# Mutating a nanobody against ribosomal protein uL18

Target, large ribosomal subunit protein uL18 (possibly a single domain): MKVDRKTATHRRHQRIRRKIAGTPEQPRLAVYRSNRHIYAQVIDDVHQRTLVAASTLEAPLRSGEEGTATCEAATAVGRLVAERAKEKGITAVVFDRGGKLYHGRVKAVADAAREAGLDF

Starting nanobody: QVQLVESGGGLVQPGGSLRLSCAASGITIRGRFVGWYRQAPGKQRELVARSSPSGILYYADSVKGRFTISRDNDKSTVYLQMNSLKPEDTAVYYCNIRYEDDDGINELRSWGQGTQVTVSS

All structures and binding outcomes here are computed predictions, not measurements. Numbering is sequential along each chain, with no antibody scheme.

The site includes the target's helical D111, R114, E115 and A116, the following loop from G117 to F120, and loop residues R97, L101 and Y102. Each variant is compared with the template, the best design so far, initially the starting nanobody.

## F33→L

Q: Binder F33, in CDR1, rests against target D111, R114 and E115. What does leucine do here?

A: It is predicted to impair binding greatly, leaving no reliable pose. A flat ring may cover these side chains better than a branched group.

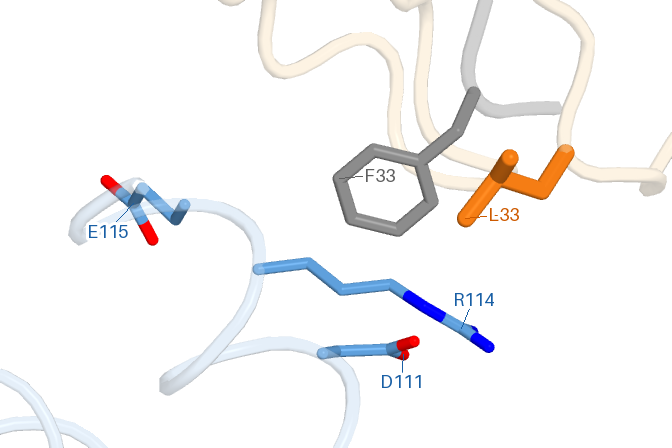
F33→L beside target D111, R114 and E115, with the old side chain gray, the new one orange and target residues blue. Dashes in these pictures mark polar contacts in a single prediction; some don't hold up in repeat predictions, and the text doesn't count them.

## F33→Q, G104→L, I105→L

Q: In CDR3, G104 grazes target Y102 and I105 lies against target L101. What if both become leucine and F33 becomes glutamine?

A: The modelled interface deteriorates sharply, and its placement is uncertain. Losing the ring again is a plausible cause, though not an isolated one.

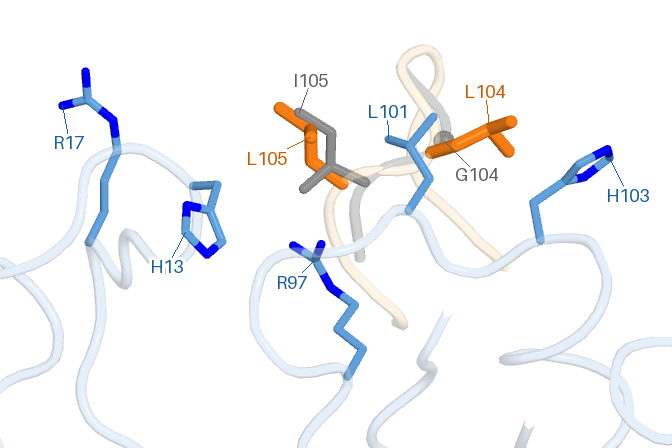
I105→L and G104→L near target R97, L101 and H103.

## R50→K, Y58→F, G104→S

Q: In CDR2, R50 lies against target R114 despite their like charges, hydrogen-bonds to the target's L118 backbone and pairs with its D119. Y58 covers target G117. How do these mutations fare alongside serine at 104?

A: The predicted effect is strongly negative, with no dependable pose. Lysine may be unable to reproduce arginine's spread of bonds, but the other mutations could contribute.

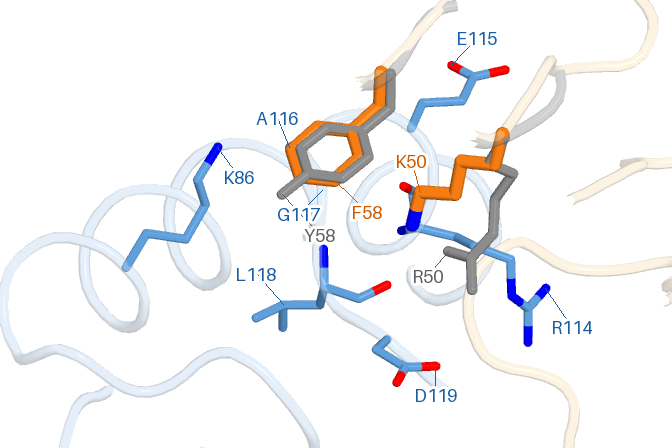
R50→K and Y58→F, overlaid on the template pose, near target R114, G117, L118 and D119.

## Y58→D, N106→V, R109→L

Q: Y58 covers target G117, while in CDR3 N106 hydrogen-bonds to target R97 and R109 brushes target F120. What follows from replacing them together?

A: Predicted binding is greatly impaired, and no clear pose emerges. Aspartate removes a ring and valine lacks a polar side chain; either might matter.

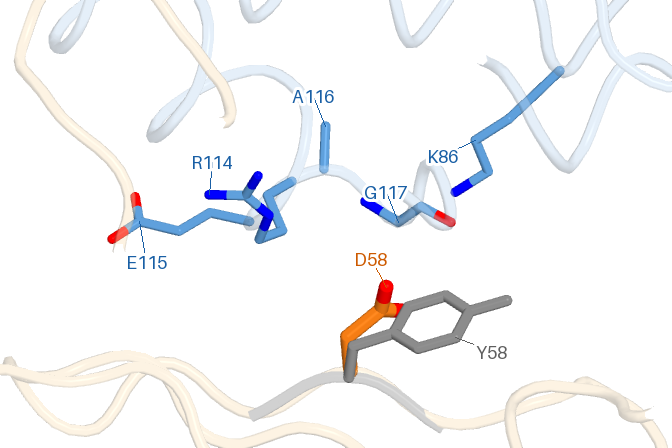
Y58→D, overlaid on the template pose, near target E115, A116 and G117.

## R50→V, I56→K

Q: I56, in CDR2, only skims target E115. What happens with lysine there and valine replacing R50, the partner of target D119?

A: The modelled interface deteriorates badly, without a trustworthy pose. Valine cannot make arginine's polar contacts, a likely but unproven cause.

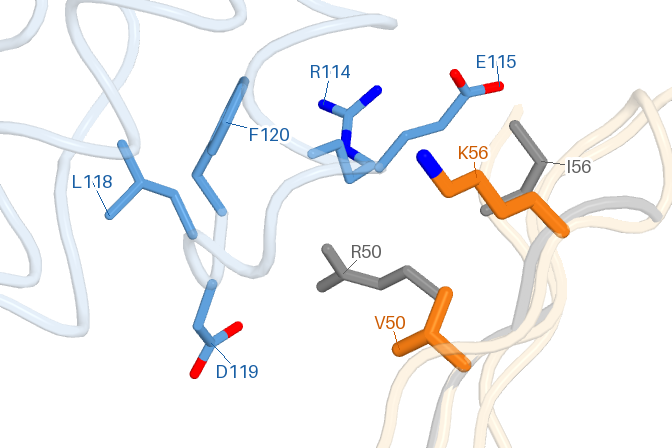
R50→V and I56→K, overlaid on the template pose, near target R114, E115 and D119.

## I56→L

Q: What if I56, at the edge of target E115, simply becomes its isomer?

A: The predicted effect is negative, and the pose becomes uncertain. So light a contact does not explain this.

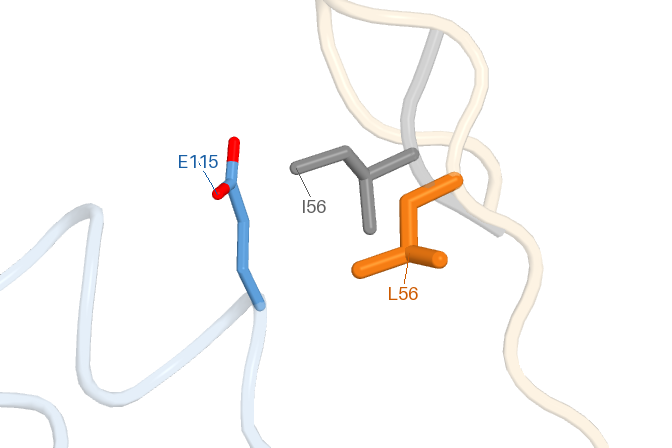
I56→L beside target E115.

## Y58→K, N106→S, E107→D

Q: E107, in CDR3, packs and hydrogen-bonds with target Y102 and forms a salt bridge with target R114. What if it shortens while Y58 (on target G117) and N106 (on target R97) also change?

A: The combination is predicted to impair binding severely and yields no reliable pose. Shorter reach or the missing ring at 58 could be responsible.

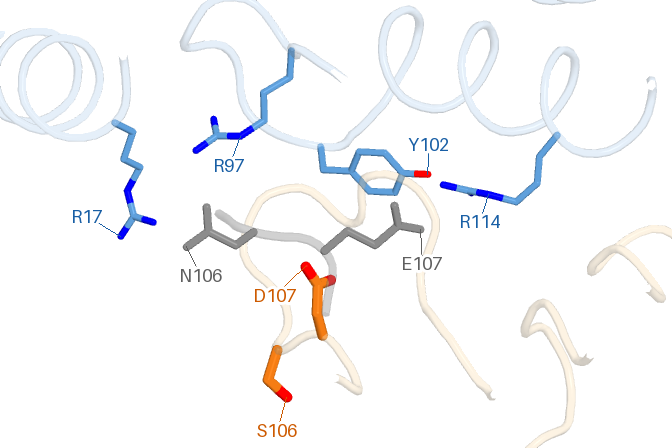
E107→D and N106→S, overlaid on the template pose, near target R97, Y102 and R114.

## F33→W

Q: How does a larger ring fare where F33 meets target D111, R114 and E115?

A: The modelled interface deteriorates, though less than with leucine, and the pose is doubtful. Size and shape seem to matter as well as aromaticity.

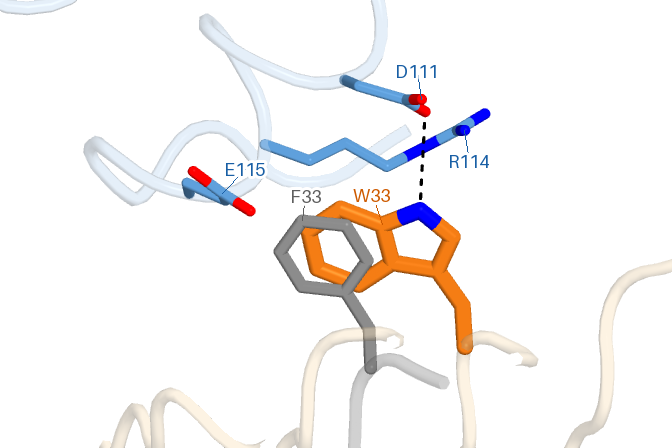
F33→W beside target D111, R114 and E115.

## S54→R

Q: S54, in CDR2, scarcely reaches target E115. What does arginine do?

A: It is predicted to improve binding, and this variant becomes the template. R54 forms a salt bridge with E115, probably helped by its length, and binder R50 gains a hydrogen bond to the target's F120 backbone.

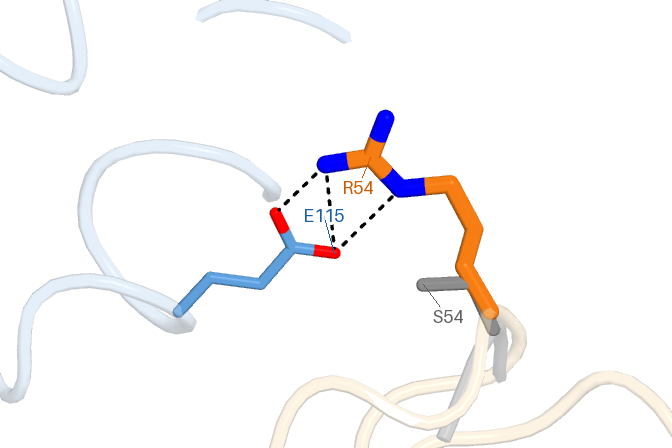
S54→R beside target E115.

## Y58→W

Q: Y58 now rests on target A116 and G117. What does tryptophan bring?

A: The predicted effect is positive, so W58 joins the template. It still covers G117 and hydrogen-bonds to the A116 backbone, presumably through its ring NH. This apparently outweighs losing R50's salt bridge with target D119 and I105's backbone bond with target Y102.

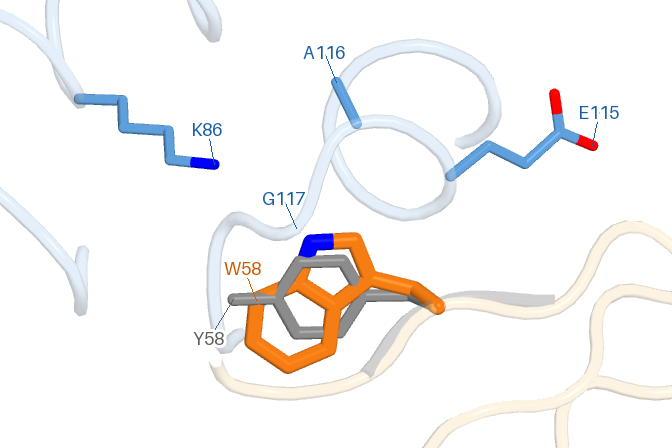
Y58→W near target E115, A116 and G117.

## F33→W, R98→Y

Q: R98, in CDR3, lies against the like-charged target R114 and hydrogen-bonds to the target's F120 backbone. What if it becomes tyrosine and F33 becomes tryptophan?

A: The modelled interface deteriorates greatly. The nanobody takes a different pose, with W33 on target Q26, V93 and V94 and no lasting contact from Y98. The bulky rings may not fit the original site together.

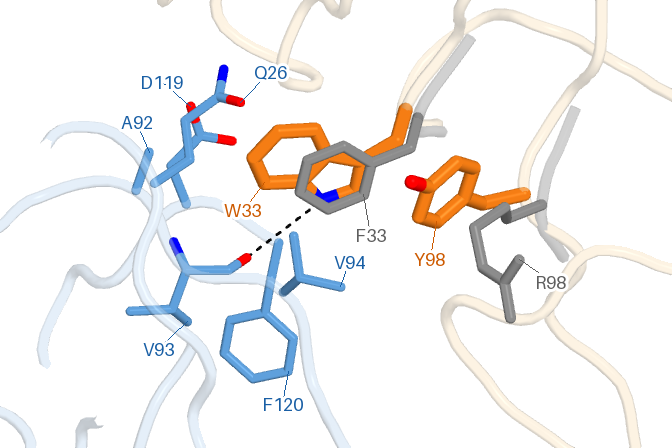
F33→W and R98→Y, with the template overlaid on the new pose, near target Q26, V93 and V94.

## F33→T, R98→N, E107→R

Q: F33, R98 and E107 all touch target R114. How does this set of replacements fare?

A: The predicted effect is heavily negative, with no convincing pose. The ring is gone and R107 could repel R114, but neither cause is isolated.

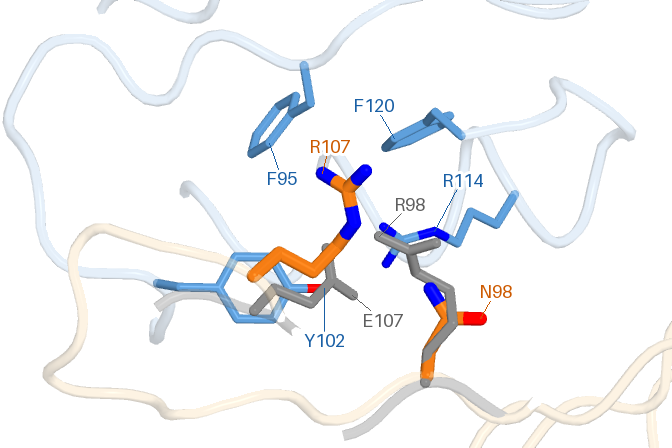
E107→R and R98→N, overlaid on the template pose, near target Y102, R114 and F120.

## R98→I, E107→P

Q: What if both R98 and E107, which contact target R114 with opposite charges, become nonpolar?

A: The modelled interface improves, and both mutations enter the template. I98 packs against R114 and P107 against target Y102, while binder R109 gains a salt bridge with target D119 and packs against target F120. Relieving repulsion and stiffening the loop may offset the lost polar bonds.

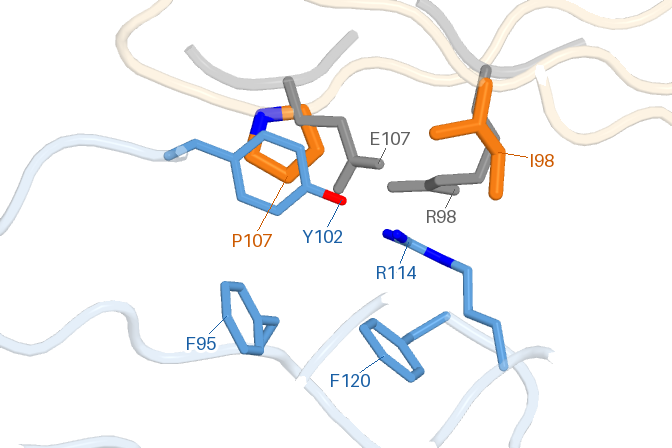
E107→P and R98→I near target Y102, R114 and F120.

## F33→W, S52→P, R109→M

Q: S52, in CDR2, packs and hydrogen-bonds with target E115, and R109 engages target D119 and F120. What if both change, along with F33 on the target helix?

A: The variant is predicted to impair binding greatly. W33 keeps its neighbours and hydrogen-bonds to target D111, but P52 loses contact and M109 retains only F120. Binder R54 and I56 let go of E115, and R50 stops packing on target R114, suggesting that CDR2 shifts.

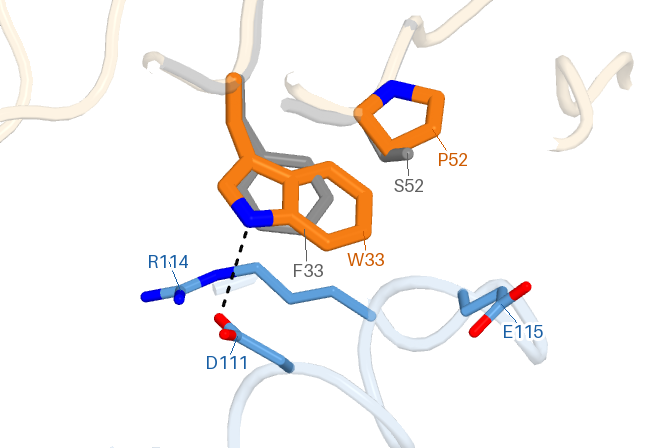
F33→W and S52→P, with the template overlaid on the new pose, near target D111, R114 and E115.

## S52→K

Q: What if lysine alone replaces S52, the hydrogen-bond partner of target E115?

A: The predicted effect is strongly negative. K52 forms a salt bridge with E115, but binder R54 loses its own. The positive side chains probably compete, in a space better suited to serine.

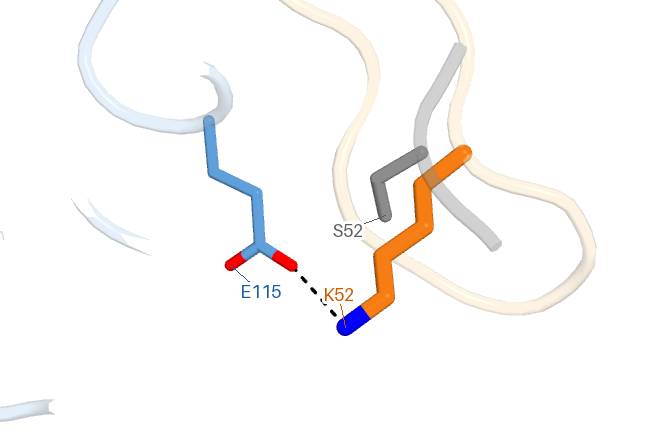
S52→K beside target E115.

## R32→K

Q: R32, in CDR1, has no persistent target contact. What does lysine change?

A: Predicted binding is essentially unchanged, and the template stays. K32 also makes no lasting contact, which likely explains the tolerance.

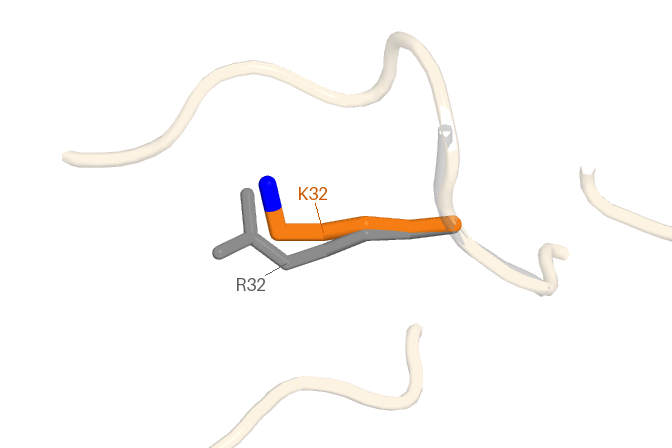
R32→K, with the template overlaid on the new pose and no target residue near enough to draw.

## N106→S

Q: N106 hydrogen-bonds to target R97. What does serine do on its own?

A: The predicted effect is about neutral, so the template keeps N106. Serine preserves the bond, suggesting that either small polar group serves. Binder W58's bond to the target's A116 backbone, absent from the current template, reappears.

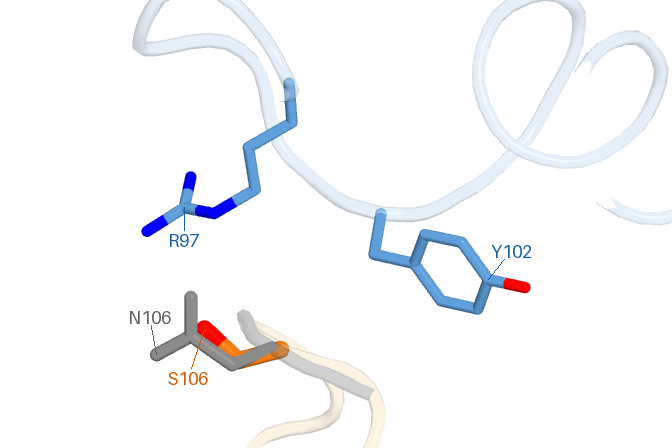
N106→S near target R97 and Y102.

## E100→D, D103→H, I105→D

Q: In CDR3, E100 rests on target Y102, D103 has no stable contact, and I105's backbone hydrogen-bonds to target R97 and Y102. What do these mutations do together?

A: They are predicted to improve binding, and all are kept. D105 forms a salt bridge with R97, D100 grazes target Y102 and K107, and H103 brushes target L101. Binder W58 again packs and bonds with target A116. The new charge pair is a plausible driver, though never tested alone.

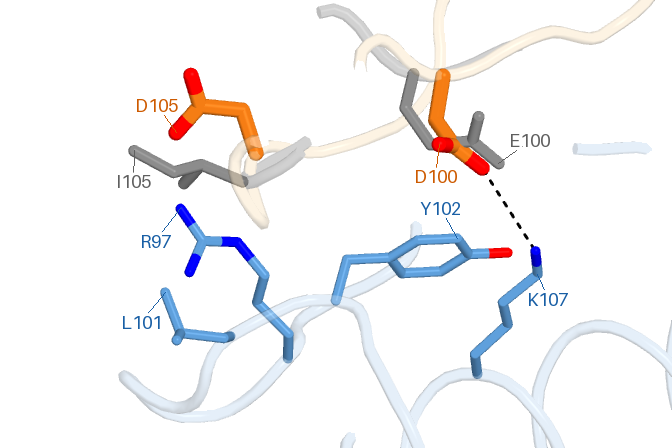
I105→D and E100→D near target R97, L101, Y102 and K107.

## The final design

The best design carries S54→R, Y58→W, R98→I, E100→D, D103→H, I105→D and E107→P. Its interface is confidently modelled, and its predicted binding is far better than the start's.

Final sequence: QVQLVESGGGLVQPGGSLRLSCAASGITIRGRFVGWYRQAPGKQRELVARSSPRGILWYADSVKGRFTISRDNDKSTVYLQMNSLKPEDTAVYYCNIIYDDDHGDNPLRSWGQGTQVTVSS

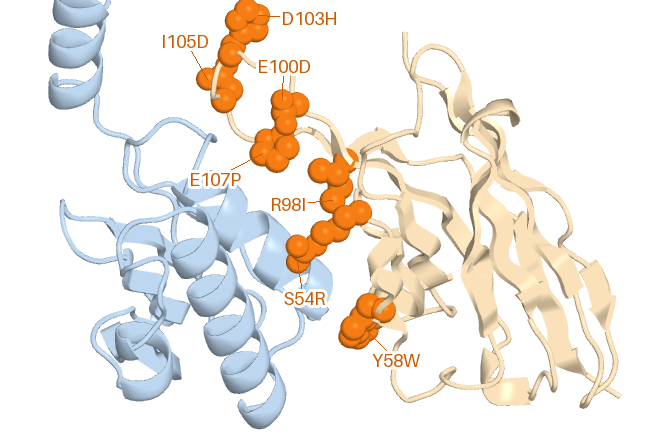
The final complex, with the target pale blue, the binder pale orange and mutated side chains as orange spheres.

## What this target wants

Along the target helix, the predictions favor binder F33 over D111, R114 and E115, a small hydrogen-bonding S52, and a long, positive R54 reaching E115, with I56 alongside. Binder W58 suits the target's A116 and G117 backbone. Binder R50 holds the target's L118 backbone, while framework Y37 and CDR3's R109 engage target D119.

In CDR3, they favor nonpolar I98 against target R114 and P107 against target Y102, supported only as a pair. Target R97 is met by an acid at binder 105, introduced with other mutations, and a small polar residue at 106.

The predictions disfavor leucine or tryptophan at binder 33, leucine at 56, and lysine at 52 beside R54. Replacing R50 also looks risky, although it is only tried in combination. A new salt bridge can be a poor trade when it displaces an existing one.